# A nanobody against a Halapricum acetyltransferase

The target was a GNAT-family acetyltransferase from Halapricum, or possibly one domain of it. The site combined a helical face, neighbouring strands and a loop, mixing charged side chains with nonpolar patches.

Target sequence: MTDVSVRTAGPDDAGSILEVKRAAISELAASAYTDEQVHAWAPADSALEEYRAATTTDTFQVLVAHGDEPVVGYGVLHTDDCRIEGLFVHPSRARAGIGARLLGHLEANAALLGCRRLSVISSRNATAFYESQGYDRLEDRAREIDGVELEFVLLEKPFRH

Starting binder, a 126-residue nanobody: QVQLVESGGGLVQAGGSLRLSCAASGRAPIIFAMGWFRQAQGKEREFVATIKWFGGSTYYTNSVKGRFTISRDDATNTVYLQMNSLKPEDTAIYYCAASTILIGGPLSKAEDYDYWGQGTQVTVSS

Numbering runs sequentially along each chain, without antibody conventions. Initially, the binder's CDR1 and CDR2 loops lay against the target's Glu49 to Phe60 stretch, while CDR3 reached across to His78 and the Arg143 to Asp146 segment. All structures and outcomes here were computed, and none was measured. Each mutant was made from the best design so far and compared with it, and every change was in the binder.

## The CDR1 edge

The first change, p.Ile30Leu, replaced a residue that rested on the target's Ala53 and Thr57. The binder's predicted hold tightened, and this became the best design so far. Leu30 kept those partners, added target Thr59 and Phe60, and hydrogen-bonded to Thr59 through its backbone. Branching farther from the backbone may have helped it settle in these surroundings.

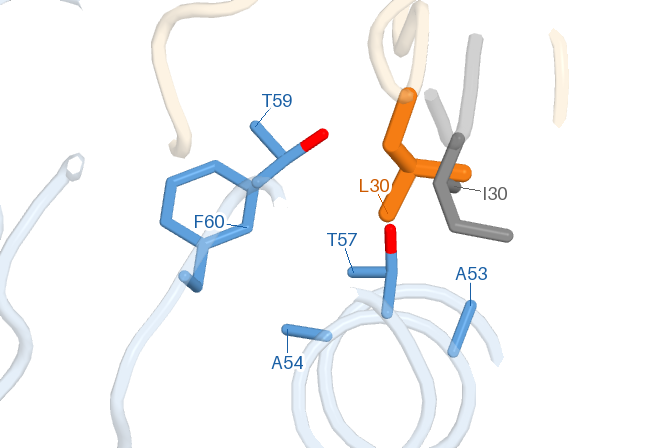
Binder p.Ile30Leu beside target Ala53, Thr57, Thr59 and Phe60, with the old side chain gray, the new one orange and target residues blue. Here and below, any dashes link polar atoms that lie close in one sampled model; the description keeps to bonds found in a majority of the models.

Next, p.Arg27Tyr and p.Leu30Tyr replaced an arginine salt-bridged to target Asp80 and the newly placed leucine. This form was predicted to grip far less tightly and had no reliable pose. Losing the charge pair or crowding position 30 could each have been responsible.

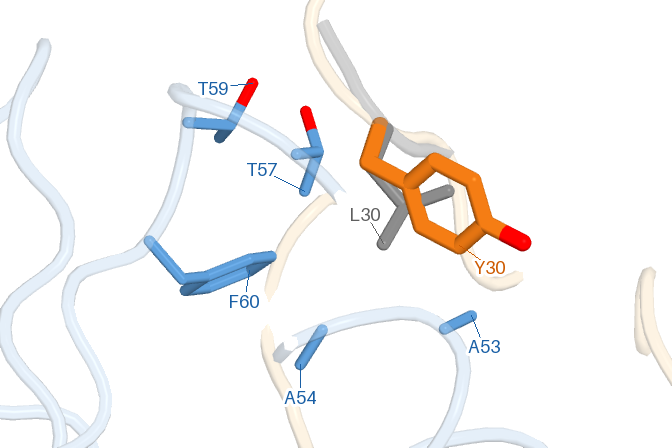
Binder p.Leu30Tyr beside target Ala53, Thr57, Thr59 and Phe60.

## The strands and the helical face

In CDR3, p.Ile101Glu altered a residue that only grazed the target's Arg83, Glu85 and Arg143. It left a much weaker predicted binder, with no dependable placement. Although the arginines looked inviting for an acid, the new charge may have been repelled by Glu85 or poorly solvated.

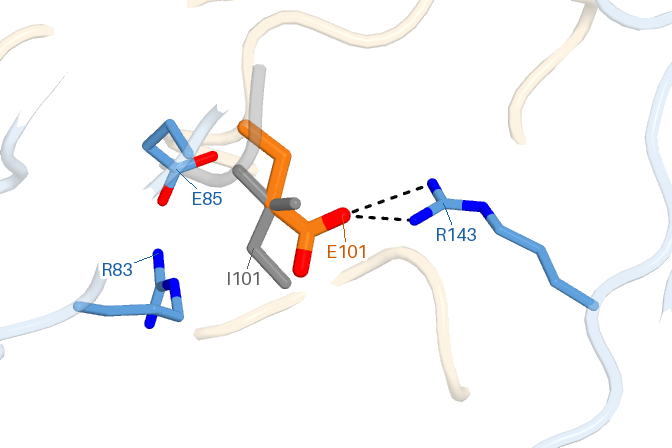
Binder p.Ile101Glu near target Arg83, Glu85 and Arg143.

In CDR2, p.Phe54Leu replaced a ring lying on the target's helical Glu49, Glu50 and Ala53. Against the best design so far, it ranked far lower for predicted binding, and its position was uncertain. With this set of neighbours, leucine perhaps covered the helix too poorly.

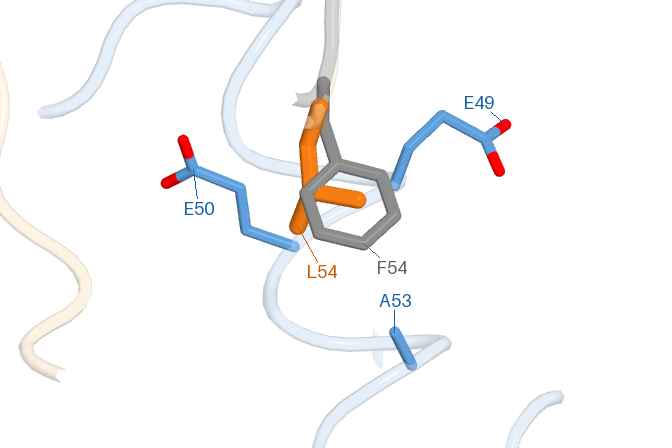
Binder p.Phe54Leu, overlaid on the earlier pose, with target Glu49, Glu50 and Ala53.

One mutant combined p.Leu30Ile, p.Phe32Asn, p.Phe54Lys and p.Ile101Glu. Binder Phe32 had leaned on target Glu50 and Phe60, and the other three sat as described above. Modelled engagement was far weaker, with no convincing complex. Glu101 had been costly alone, so little could be concluded about its companions.

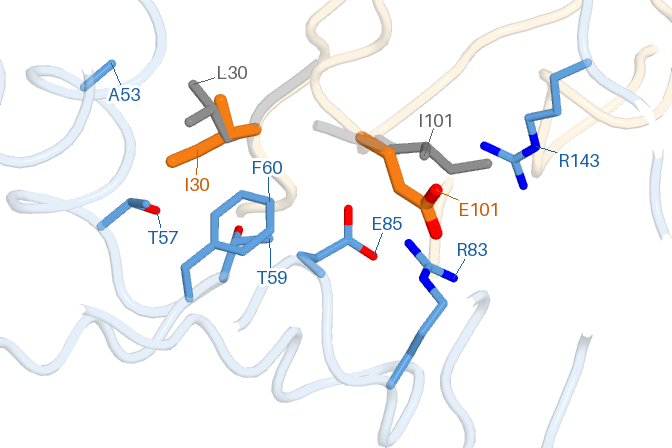
Binder p.Leu30Ile and p.Ile101Glu, overlaid on the earlier pose, with target Thr57, Phe60, Arg83, Glu85 and Arg143.

The pair p.Pro29Tyr and p.Leu102Trp came next. Binder Pro29 brushed target Thr59 and Asp80, while Leu102 nestled against Glu50 and Tyr51 and hydrogen-bonded to Glu85 through its backbone. The predicted hold loosened sharply, and no trustworthy pose emerged. Tryptophan may have been too bulky, or CDR1 may have needed proline's rigidity.

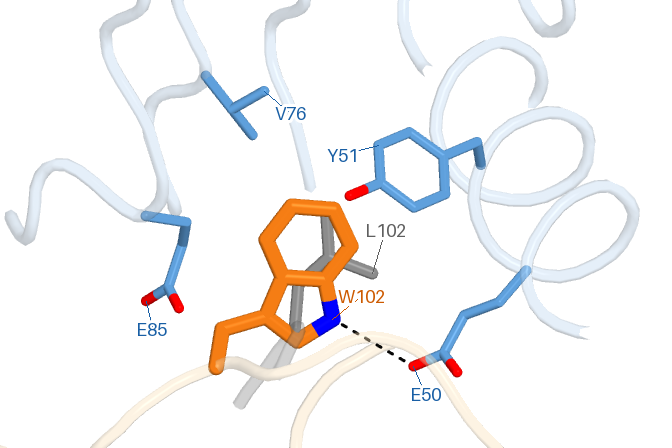
Binder p.Leu102Trp among target Glu50, Tyr51, Val76 and Glu85.

Another mutant carried p.Pro29Tyr, p.Phe32Tyr, p.Leu102Phe and p.Asp114Asn, revisiting three of those positions and neutralising an aspartate close to the target's Asp81. It was expected to grip far less tightly and could not be placed with confidence. Any relief of charge repulsion was apparently outweighed, though no single change could be blamed.

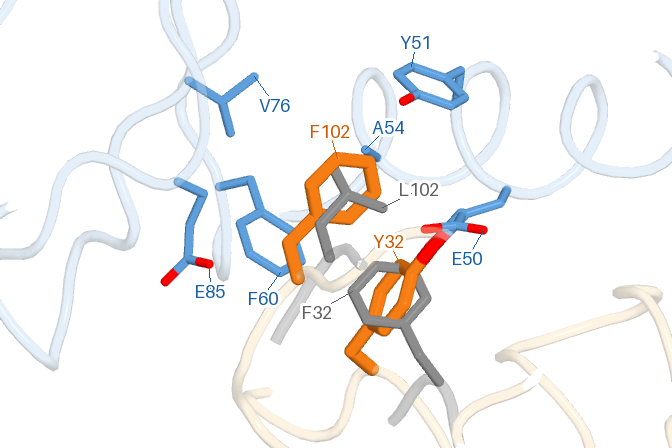
Binder p.Leu102Phe and p.Phe32Tyr with target Glu50, Tyr51, Phe60, Val76 and Glu85.

## The Asp146 loop and the CDR3 contacts

The changes p.Leu30Val and p.Pro106Phe shortened the CDR1 leucine and replaced a CDR3 proline resting on target Asp146. They left a much stronger predicted binder, and both were carried forward. Val30 kept only its packing on target Thr57 and its bond to Thr59, but the backbone of Phe106 now hydrogen-bonded with Asp146. Binder Tyr59 also met target Asp146 and bonded to the Gly147 backbone, and binder Ile101 settled on Arg143. Proline lacks a backbone NH, so replacing it plausibly allowed the new pairing, although neither change was tested alone.

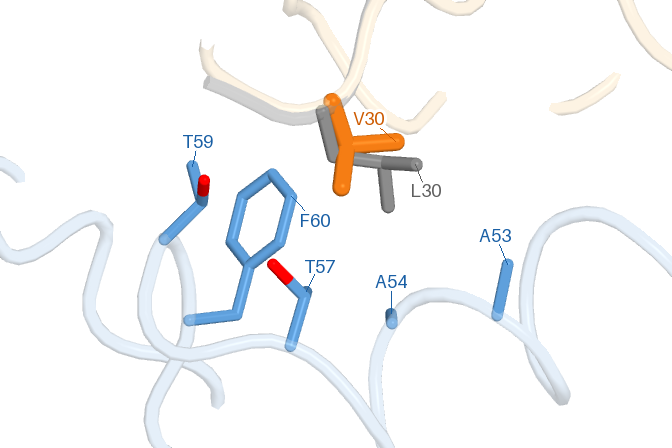
Binder p.Leu30Val beside target Ala53, Thr57, Thr59 and Phe60.

On this design, p.Phe54Ile replaced the ring covering target Glu49, Glu50 and Ala53. The mutant ranked far below the best design so far in predicted binding and lacked a credible pose. As with leucine, a smaller side chain seemed insufficient while the rest of the binder stayed unchanged.

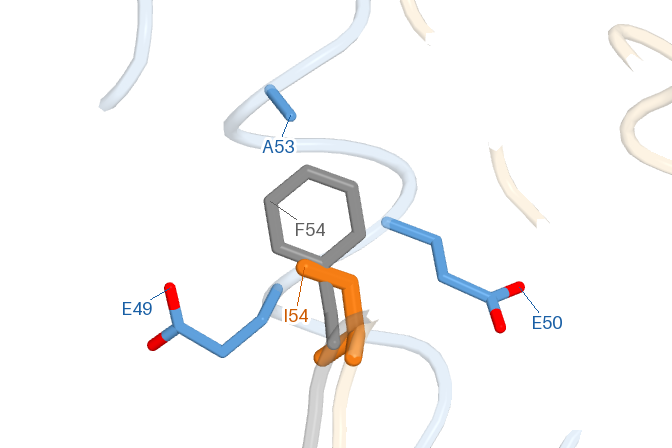
Binder p.Phe54Ile against target Glu49, Glu50 and Ala53.

Within CDR3, p.Leu102Met and p.Asp112Thr replaced the leucine touching target Glu50, Tyr51 and Glu85 and an aspartate salt-bridged to Arg143. Computed engagement fell steeply, leaving the placement unresolved. Threonine could not keep the charge pair, and flexible methionine may have fitted less snugly.

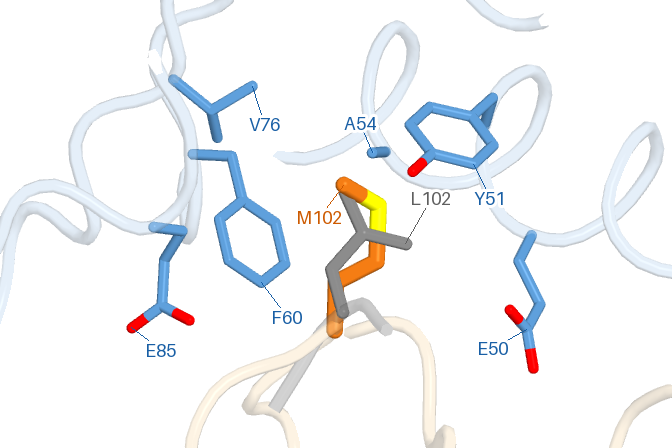
Binder p.Leu102Met among target Glu50, Tyr51, Phe60, Val76 and Glu85.

## The surface around Glu50 and Phe60

The next mutant combined p.Val30Leu, p.Phe32Leu, p.Ala33Leu and p.Phe54Ile. Binder Val30 had touched target Thr57 and Thr59, Phe32 lay on Glu50 and Phe60, Ala33 had no lasting partner, and Phe54 covered the helix. The predicted hold tightened, making this the best design so far.

Leu30 regained target Ala53 and Phe60, Leu32 kept its predecessor's partners, Leu33 made no steady contact, and Ile54 touched only Glu49 and Glu50. In CDR3, Leu102 gained target Phe60 and Val76 and the Ile103 backbone bonded to Lys21, while Gly104 lost a backbone bond to Glu50. Since Ile54 alone had been harmful, its companions probably helped the loops reseat together.

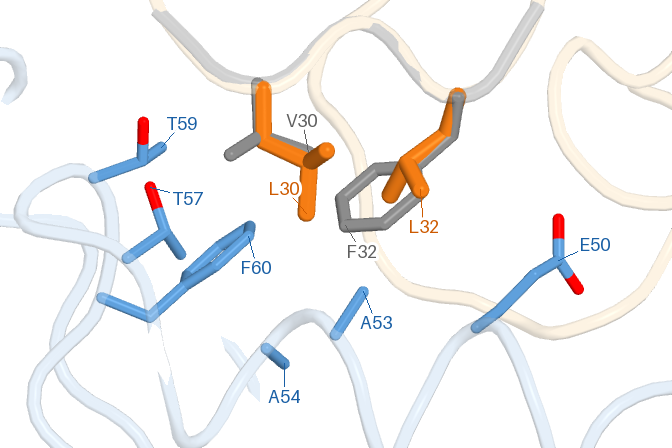
Binder p.Val30Leu and p.Phe32Leu with target Glu50, Ala53, Thr57, Thr59 and Phe60.

Then p.Leu30Ile restored the starting residue where leucine touched target Ala53, Thr57, Thr59 and Phe60. This form was predicted to grip about as tightly, and Leu30 was retained. Ile30 made the same contacts, although binder Leu32 lost target Glu50 and binder Ile103 lost Trp41. Leucine's earlier advantage therefore seemed to depend on context.

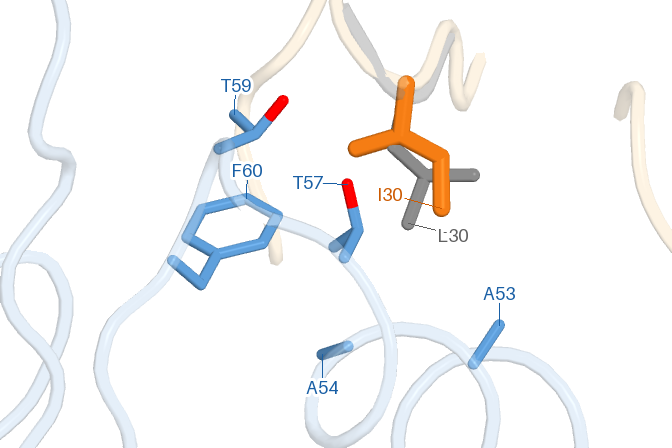
Binder p.Leu30Ile beside target Ala53, Thr57, Thr59 and Phe60.

The changes p.Pro29Ser, p.Ile54Phe, p.Ser57Tyr and p.Ile103Thr spanned all three loops. Binder Pro29 had rested on target Thr59, Ile54 on Glu49 and Glu50, and Ile103 on Trp41 and Ile145 with a backbone bond to Lys21. Binder Ser57 had no steady partner. The result was a far weaker predicted binder without a settled pose. Polar replacements at 29 and 103 may have cost packing, but the causes could not be separated.

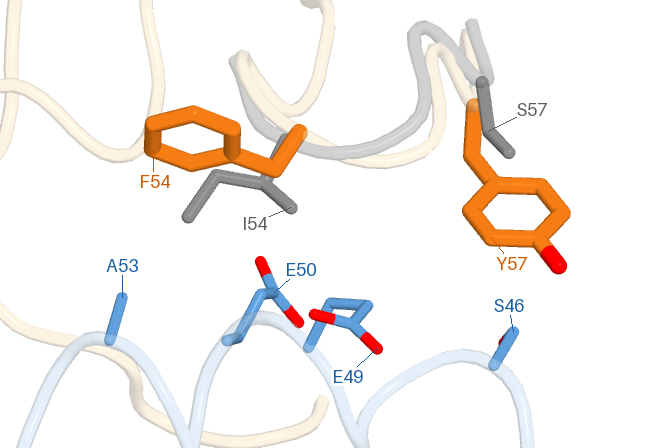
Binder p.Ile54Phe and p.Ser57Tyr, overlaid on the earlier pose, with target Ser46, Glu49, Glu50 and Ala53.

Next came p.Lys52His, p.Tyr59His, p.Leu102Phe and p.Gly104Ser. Binder Lys52 had formed a salt bridge with target Glu50, Tyr59 held the Asp146 loop, and Gly104 skimmed Ala47 and Glu50. Leu102 sat in a pocket of target Glu50, Tyr51, Ala54, Phe60, Val76 and Glu85. The mutant ranked far lower for predicted binding.

His52 traded the salt bridge for a hydrogen bond and packing, His59 lost steady contact, Phe102 kept the pocket except Glu50, and Ser104 touched target Pro43. Binder Leu32 also lost Glu50, and Ile103 lost Lys21 and Trp41. Several weakened anchors probably added up.

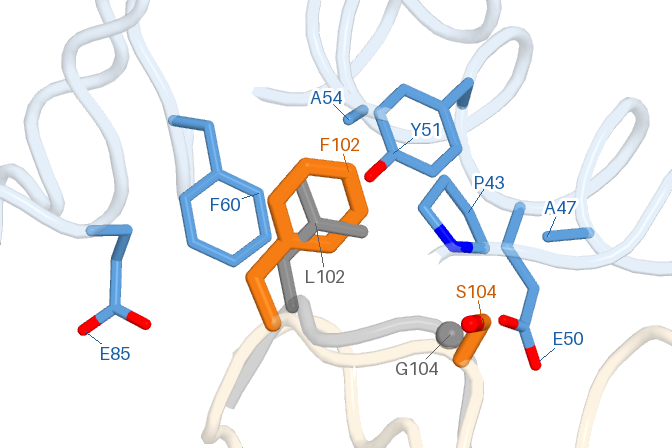
Binder p.Leu102Phe and p.Gly104Ser with target Pro43, Ala47, Glu50, Tyr51, Phe60 and Glu85.

## The Arg143 strand and its neighbours

The changes p.Ser108Asn and p.Asp112Glu lengthened a serine hydrogen-bonded to target Glu144, including backbone to backbone, and the aspartate paired with Arg143. Modelled engagement was much weaker, and no reliable arrangement was found. Polarity and charge were preserved, which suggested that length mattered at one or both positions.

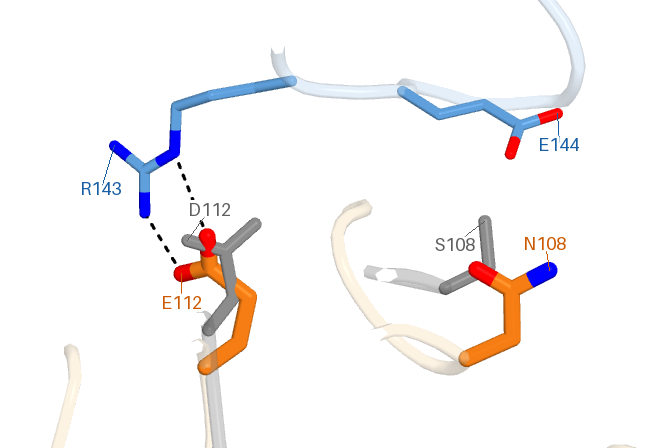
Binder p.Asp112Glu and p.Ser108Asn beside target Arg143 and Glu144.

Another mutant joined p.Ser108Asn to p.Leu30Val, p.Leu32Phe and p.Ile54Met, altering that serine and three residues spread over the target's Glu49 to Phe60 stretch. The predicted hold loosened. Asn108 touched target Glu144 without hydrogen bonds, Val30 kept only Thr57, Phe32 kept Glu50 and Phe60, and Met54 added Ala53. Binder Lys52 lost its salt bridge to Glu50. The missing polar bonds probably outweighed the added packing.

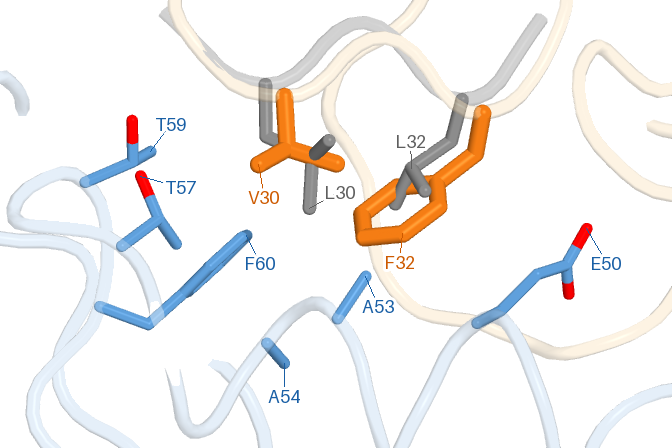
Binder p.Leu30Val and p.Leu32Phe with target Glu50, Ala53, Thr57, Thr59 and Phe60.

The pair p.Leu102Ala and p.Ile103Asp replaced the pocket-filling leucine and the isoleucine lying on target Trp41 and Ile145. This form was predicted to grip less tightly. Ala102 retained only target Phe60 and its backbone bond to Glu85, and Asp103 exchanged its packing for a salt bridge with Lys21. Binder Glu111 gained a backbone bond to target Arg141, and Asp112 a salt bridge to it. The new polar links apparently did not repay the lost nonpolar burial.

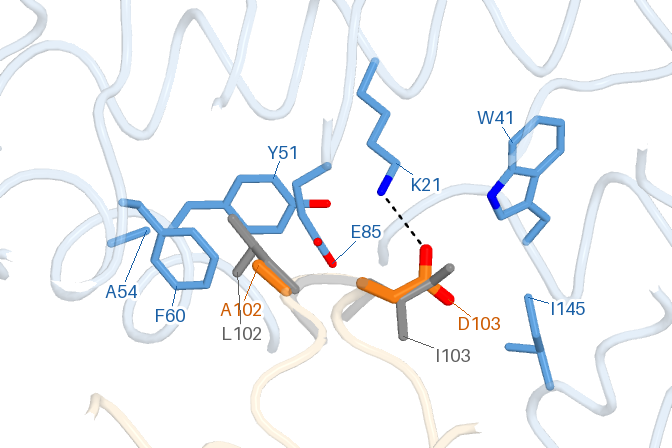
Binder p.Leu102Ala and p.Ile103Asp with target Lys21, Trp41, Tyr51, Phe60, Glu85 and Ile145.

The changes p.Pro29Thr and p.Phe106Asp replaced the proline on target Thr59 and the phenylalanine whose backbone bonded with Asp146. They left a far weaker predicted binder of uncertain placement. An acid beside Asp146 may have been repelled, though losing Pro29 could also have mattered.

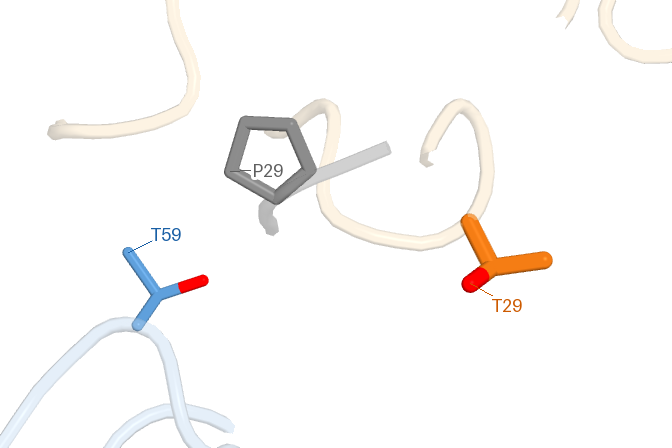
Binder p.Pro29Thr, overlaid on the earlier pose, beside target Thr59.

## What the target wants from a binder

The best design overall carried p.Ile30Leu, p.Phe32Leu, p.Ala33Leu, p.Phe54Ile and p.Pro106Phe. Its predicted binding was far better than that of the start, and its interface was modelled with confidence.

Final sequence: QVQLVESGGGLVQAGGSLRLSCAASGRAPLILLMGWFRQAQGKEREFVATIKWIGGSTYYTNSVKGRFTISRDDATNTVYLQMNSLKPEDTAIYYCAASTILIGGFLSKAEDYDYWGQGTQVTVSS

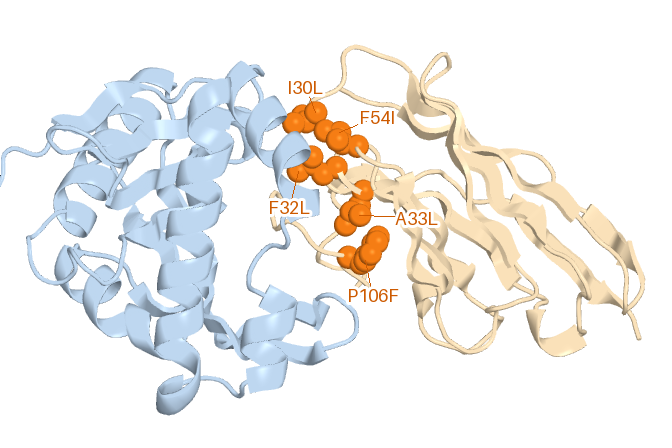
The whole final complex, with the target pale blue, the binder pale orange and side chains differing from the start as orange spheres.

The predictions favored medium-sized nonpolar side chains along the target's helix and Phe60: leucine or isoleucine at binder position 30, Leu32, and Leu102 in the pocket by Tyr51 and Val76. Binder Ile101 on target Arg143 and Ile103 on Trp41 and Ile145 extended this packing. Position 54 suited phenylalanine at first, and isoleucine only alongside the changes at 30, 32 and 33.

The favored designs also paired binder Lys52 with target Glu50 and binder Asp112 with Arg143. Along the target's Glu144 to Gly147 segment, they used hydrogen bonds from binder Ser108, Tyr59 and the backbone of Phe106.

The predictions argued against an acid at binder position 101 and against shrinking Phe54 alone. Mutants that replaced Pro29 or Leu102, put acids at 103 or 106, or lengthened Ser108 or Asp112 also all fared worse, but each carried several changes, so those warnings were less certain.